# Antibody variants against the repressor NsrR

The site on NsrR, an HTH-type transcriptional repressor from Bacillota, posed a problem of mixed chemistry: acidic and basic side chains lay among hydrophobic residues and loop backbone, each calling for a different kind of partner. All structures and binding changes below were computed from modelled interfaces, not measured.

Target sequence: MLITRETDYALRILRALAPGSCLTVGEIAEKESLPHKFTYKIMKKLEKAGIIRIIRGVNGGCQLDTDLHGVSLYDLVNAVEANARLAACMTADYQCEWRDKNGSPCNVHGQLAKVQLAIDREFRSRSLYWVLFGD

Starting antibody Fv: VH: EVQLVQSGAEVKKPGSSVKVSCKASGGSSHYYVDSWVRQAPGQGLEWMGVITSRIGRTNYAQKFQGRVTITADESTSTAYMELSSLRSEDTAVYYCARLVFEPGYGTPKTYWGQGTLVTVSS VL: NFMLTQPHSVSESPGKTVTISCTRSSGSYFSFTIQWYQQRPGSAPTTVIYYNDDRMSGVPDRFSGSIDSSSNSASLTISGLKTEDEADYYCQSTYGPGIVLVFGGGTKLTVL

Residues were numbered sequentially along each chain. Each design was built on, and compared with, the best one so far, called the template.

## Heavy-chain Gly104Tyr

Heavy-chain Gly104Tyr reduced predicted binding and was dropped. The glycine had formed a backbone-to-backbone hydrogen bond with target Ser127. The variant could not be placed reliably, but tyrosine may have crowded this close approach or disfavored the loop shape behind it.

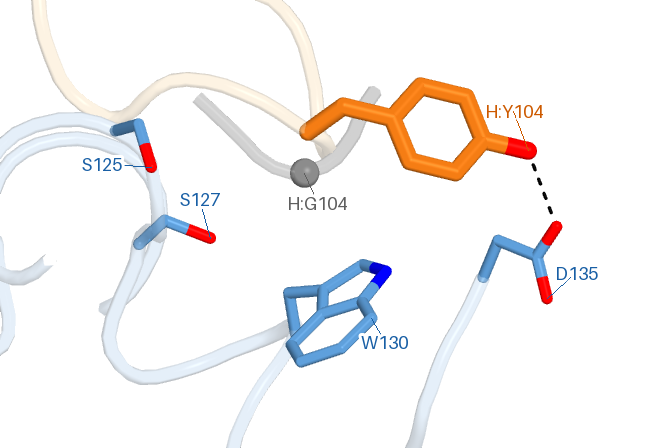
Heavy-chain Gly104Tyr near target Ser125, Ser127 and Trp130, with the old side chain gray, the new one orange and target residues blue. Dashes in these pictures mark polar contacts in a single prediction; the text counts only contacts that most of the models share.

## Heavy-chain Arg57Asp/Phe101Ser and light-chain Phe30Tyr/Asn52Val

Heavy-chain Arg57Asp/Phe101Ser with light-chain Phe30Tyr/Asn52Val gave a poorer predicted binder, so the template stood. Heavy-chain Arg57 had formed a salt bridge with target Asp65, which aspartate would probably repel. The heavy-chain and light-chain phenylalanines had rested against target Gly70 and Ala49, respectively, while the asparagine only grazed target Arg124. No dependable pose emerged, and the effects could not be separated.

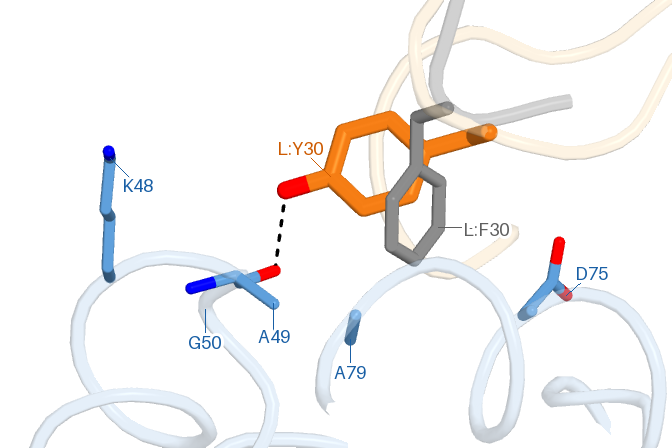
Light-chain Phe30Tyr near target Lys48, Ala49 and Asp75.

## Heavy-chain Tyr31Asn/Arg57Tyr and light-chain Asp53Gln

With heavy-chain Tyr31Asn/Arg57Tyr and light-chain Asp53Gln, predicted binding was reduced, and none was kept. The mutations removed a ring that had covered target Asp67, His69 and Gly70, along with the charges paired with target Asp65 and Arg121. Any of these losses could have mattered, and the new arrangement was uncertain.

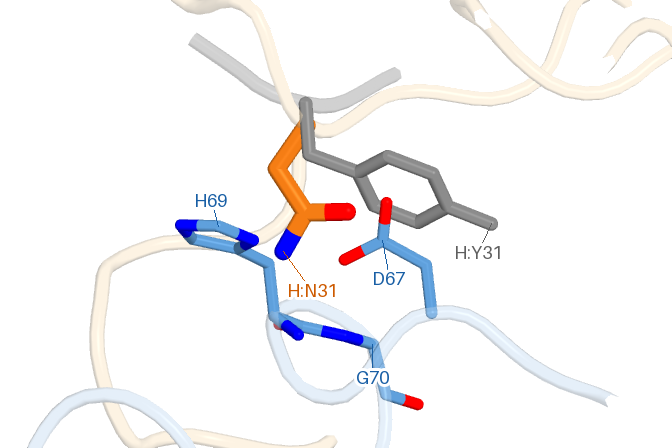
Heavy-chain Tyr31Asn, laid onto the template's pose, near target Asp67, His69 and Gly70.

## Light-chain Ser31Gly

Light-chain Ser31Gly improved predicted binding and entered the template. Both residues only brushed the target around Tyr74 and Asp75. Next door, however, light-chain Tyr29 gained packing against target Lys48 and Ala49, and light-chain Phe30 against target Ile51. Glycine's flexibility may have let these aromatic neighbors settle in this pose.

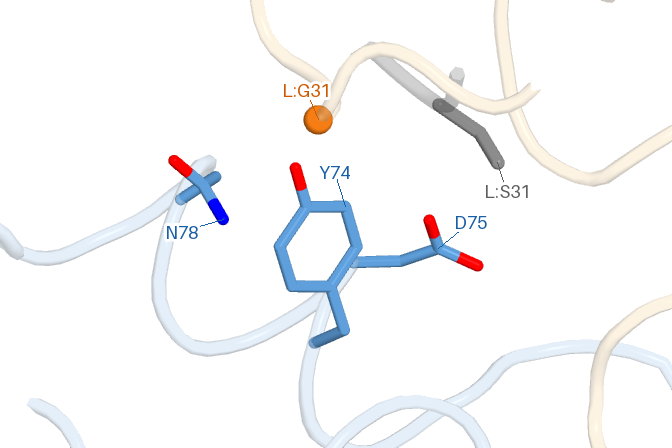
Light-chain Ser31Gly near target Tyr74, Asp75 and Asn78.

## Heavy-chain Arg54Gly/Phe101Ile and light-chain Phe30Tyr/Asp53Pro

Combining heavy-chain Arg54Gly/Phe101Ile with light-chain Phe30Tyr/Asp53Pro produced a far poorer predicted binder, which was discarded. The arginine and aspartate had formed salt bridges with target Asp67 and Arg121, and both phenylalanines had supplied packing. Losing the charge pairs plausibly contributed, although the model offered no trustworthy geometry.

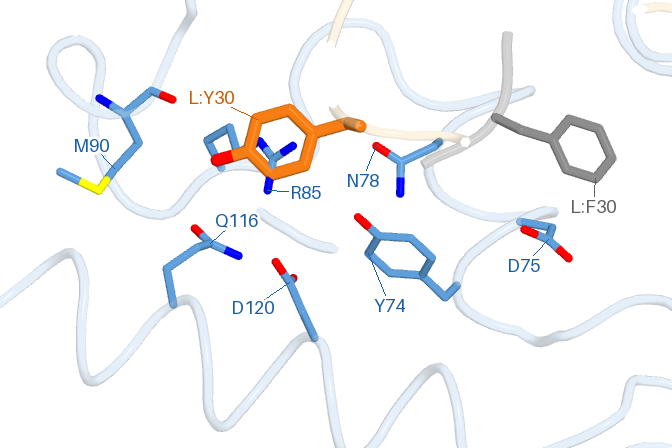
Light-chain Phe30Tyr, laid onto the template's pose, near target Tyr74, Asp75 and Met90.

## Heavy-chain Tyr105Leu/Gly106Leu/Thr107Asn

Heavy-chain Tyr105Leu/Gly106Leu/Thr107Asn greatly reduced predicted binding and was not retained. In this stretch of CDR-H3, the tyrosine had lain against target Ser125 and the threonine had hydrogen-bonded to the backbone of target Arg124. The glycine had skimmed the target loops around Ser72 and Ser127, where leucine may have been too large. The variant's placement remained unresolved.

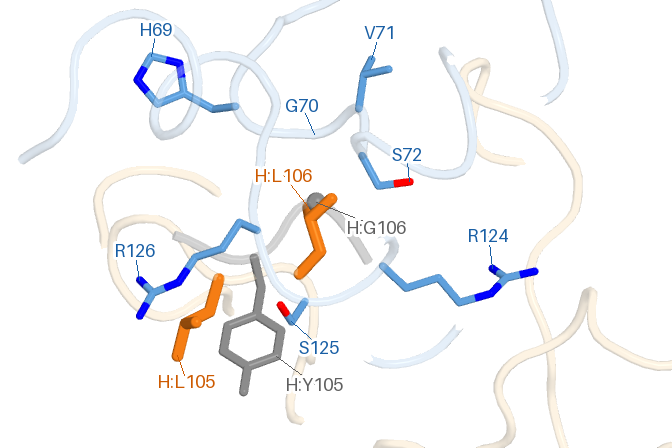
Heavy-chain Tyr105Leu/Gly106Leu near target Ser72, Arg124, Ser125 and Arg126.

## Heavy-chain Phe101Leu/Thr107Gln and light-chain Phe30Tyr/Phe32Arg

The design carrying heavy-chain Phe101Leu/Thr107Gln and light-chain Phe30Tyr/Phe32Arg was a far poorer predicted binder and was set aside. It removed the ring over target Gly70, lengthened the side chain bonded to target Arg124, added a hydroxyl to a packed ring and introduced a charge near target Tyr74. Without a reliable pose, the cause stayed open.

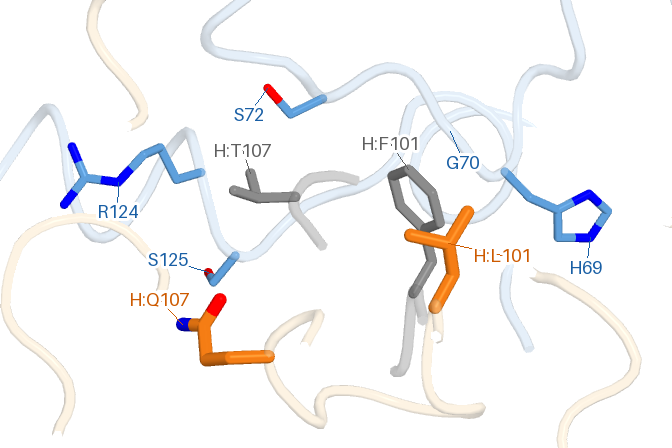
Heavy-chain Phe101Leu/Thr107Gln, laid onto the template's pose, near target Gly70 and Arg124.

## Heavy-chain Gly106Ala

Heavy-chain Gly106Ala left predicted binding essentially unchanged, and the template kept glycine. Alanine nestled against target Ser72 and Ser127 and formed a backbone hydrogen bond with target Ser125. The pose shifted, bringing heavy-chain Tyr105 onto target Arg126 but costing light-chain Tyr29 and Phe30 their packing around target Ala49. Gains and losses apparently cancelled.

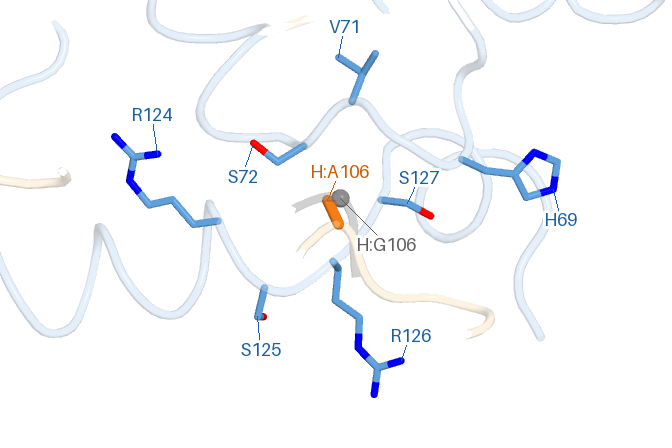
Heavy-chain Gly106Ala near target Ser72, Ser125 and Ser127.

## Heavy-chain Gly106Ala and light-chain Asn52Phe/Gly96Ser

Heavy-chain Gly106Ala with light-chain Asn52Phe/Gly96Ser gave a better predicted binder, which became the template. Alanine repeated its earlier contacts, and the pose again shifted. Where asparagine had offered little, phenylalanine now lay against target Arg121, a side chain well suited to aromatic partners. The serine made no stable contact. Phenylalanine was therefore a plausible contributor, though it was not tested alone.

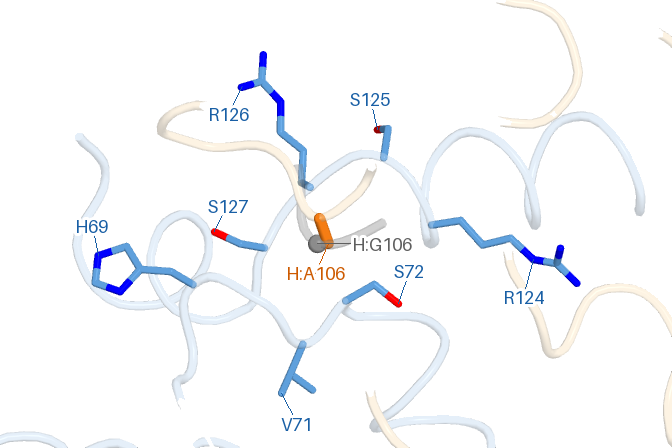
Heavy-chain Gly106Ala near target Ser72, Arg126 and Ser127.

## Light-chain Ile99Tyr

Predicted binding was improved by light-chain Ile99Tyr, which was carried forward. Isoleucine had made no lasting contact, whereas tyrosine hydrogen-bonded to the backbone of target Gly70, presumably thanks to its longer reach and hydroxyl. Light-chain Tyr29 also gained packing with target Met90, and the backbone of light-chain Gly31 bonded to target Asp120.

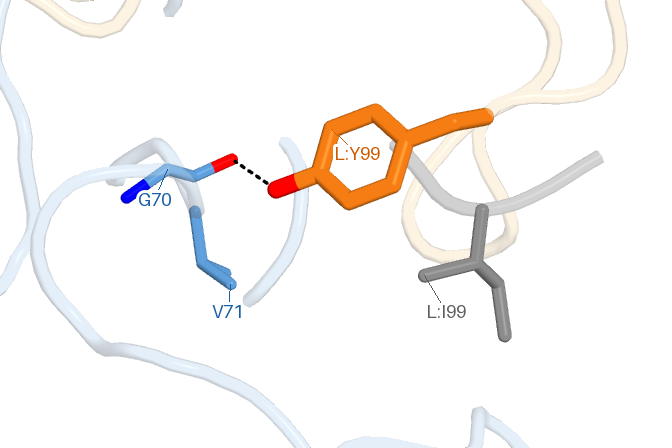
Light-chain Ile99Tyr near target Gly70 and Val71.

## Heavy-chain Arg54Tyr and light-chain Tyr29Leu/Tyr99Pro

Heavy-chain Arg54Tyr with light-chain Tyr29Leu/Tyr99Pro sharply reduced predicted binding and was dropped. The arginine's salt bridge to target Asp67 and hydrogen bond to target His69 disappeared. Leucine lost the tyrosine's contacts with target Met90 and His109, and proline lost the bond to target Gly70. Together these losses probably outweighed new packing between light-chain Phe30 and target Leu117.

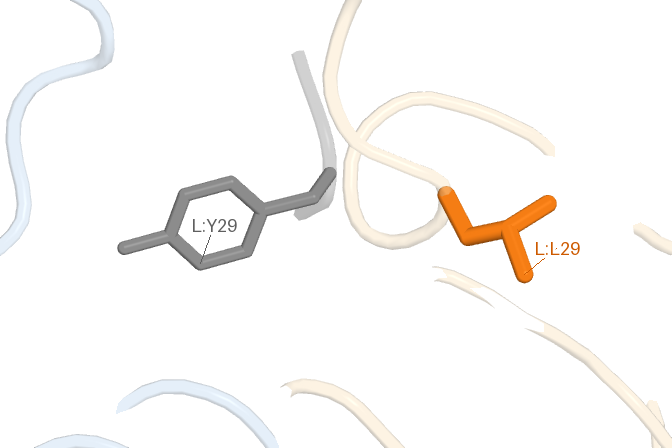
Light-chain Tyr29Leu, with the template laid onto the new pose and no target residue near enough to draw.

## Heavy-chain Phe101Thr

Heavy-chain Phe101Thr made a far poorer predicted binder, so phenylalanine stayed. The ring had covered target Gly70, whereas threonine merely grazed target His69. Glycine leaves its backbone open to a broad, flat partner, a role that the short, branched threonine probably could not fill.

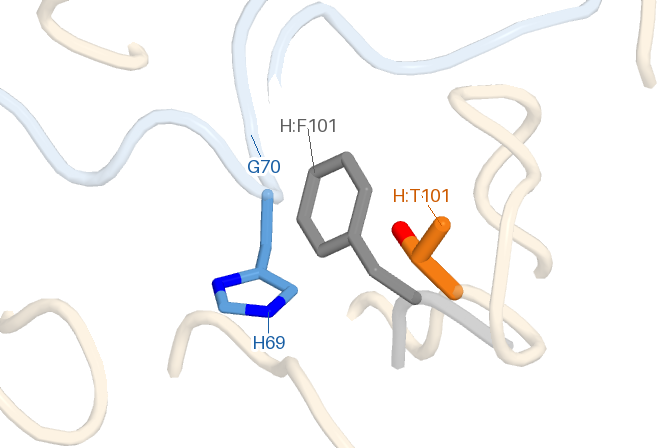
Heavy-chain Phe101Thr near target His69 and Gly70.

## Heavy-chain Phe101Tyr/Glu102Pro and light-chain Phe52Asn

After heavy-chain Phe101Tyr/Glu102Pro and light-chain Phe52Asn, predicted binding was reduced and the template stood. Tyrosine preserved the packing on target Gly70, and neither glutamate nor proline held a steady contact. Asparagine gave up the ring's packing against target Leu117 and Arg121, and light-chain Asp54 lost its salt bridge to the latter. These losses offered one explanation, though proline might also have strained CDR-H3.

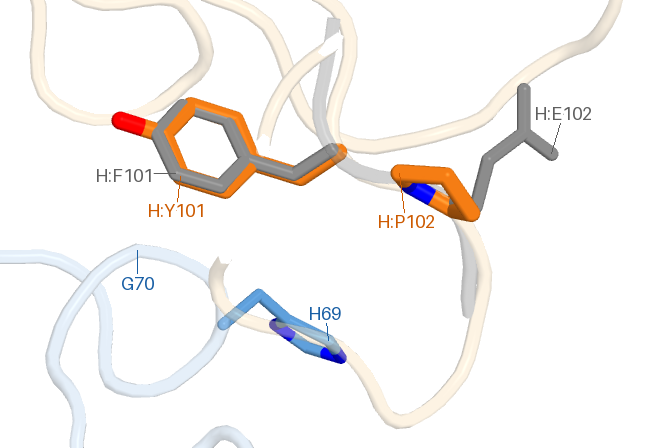
Heavy-chain Phe101Tyr/Glu102Pro near target His69 and Gly70.

## Light-chain Gly31Ser/Asp54Lys/Ser96Gly/Gly98Arg

Light-chain Gly31Ser/Asp54Lys/Ser96Gly/Gly98Arg improved predicted binding, and all were adopted. Where glycine had made no stable contact, arginine hydrogen-bonded to the backbone of target Glu47, Lys48 and Ala49 and lay against target Gly50. Carbonyls exposed at a helix end generally suit such a positive donor. Light-chain Pro97 also gained packing with target Ile51 and Asp75, while light-chain position 96 stayed marginal. These gains apparently outweighed the costs: serine lost the backbone hydrogen bonds to target Asp120 and Arg124, and lysine replaced a salt bridge with a like charge beside target Arg121. No mutation's share was isolated.

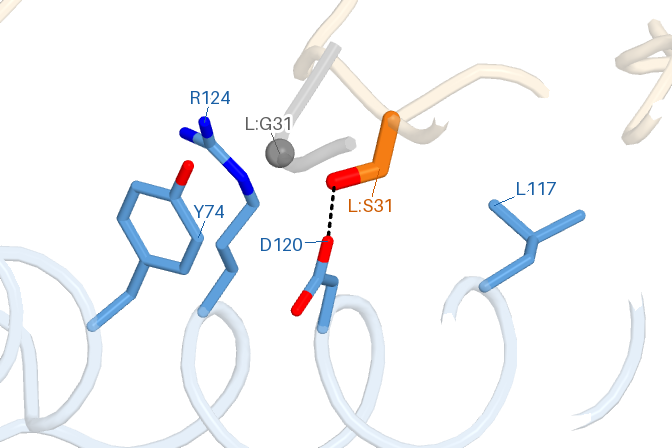
Light-chain Gly31Ser near target Tyr74, Asp120 and Arg124.

## The resulting design and what the predictions favored

This last design was the best overall and a far better predicted binder than the start, with a confidently modelled interface. Its net mutations were heavy-chain Gly106Ala and light-chain Asn52Phe/Asp54Lys/Gly98Arg/Ile99Tyr.

Final sequence: VH: EVQLVQSGAEVKKPGSSVKVSCKASGGSSHYYVDSWVRQAPGQGLEWMGVITSRIGRTNYAQKFQGRVTITADESTSTAYMELSSLRSEDTAVYYCARLVFEPGYATPKTYWGQGTLVTVSS VL: NFMLTQPHSVSESPGKTVTISCTRSSGSYFSFTIQWYQQRPGSAPTTVIYYFDKRMSGVPDRFSGSIDSSSNSASLTISGLKTEDEADYYCQSTYGPRYVLVFGGGTKLTVL

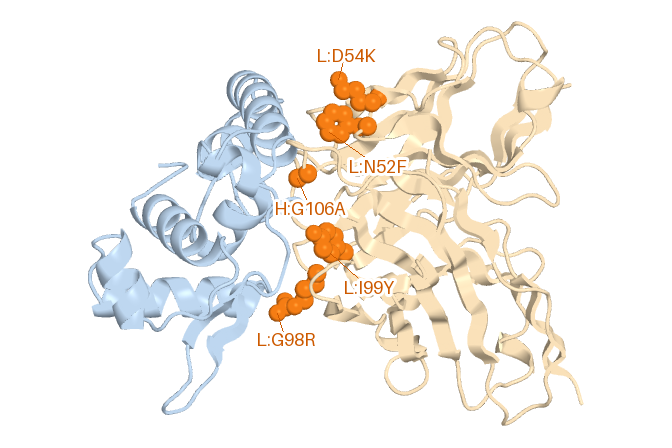
The whole final complex, with the target pale blue, the binder pale orange and side chains that differ from the start as orange spheres.

The predictions favored a binder that engaged the target's exposed backbone. The clearest evidence centered on target Gly70, met by an aromatic ring at heavy-chain 101 and a hydrogen-bonding tyrosine at light-chain 99. Near target Ser127, small residues were preferred: glycine at heavy-chain 104 and glycine or alanine at heavy-chain 106.

Combined mutations gave less direct support to arginine at light-chain 98 for the helix end, phenylalanine at light-chain 52 and aspartate at light-chain 53 for target Arg121, and arginines at heavy-chain 54 and 57 for target Asp67 and Asp65. The predictions argued against removing those salt bridges, putting bulky side chains at heavy-chain 104 or 106, or giving up the ring at heavy-chain 101.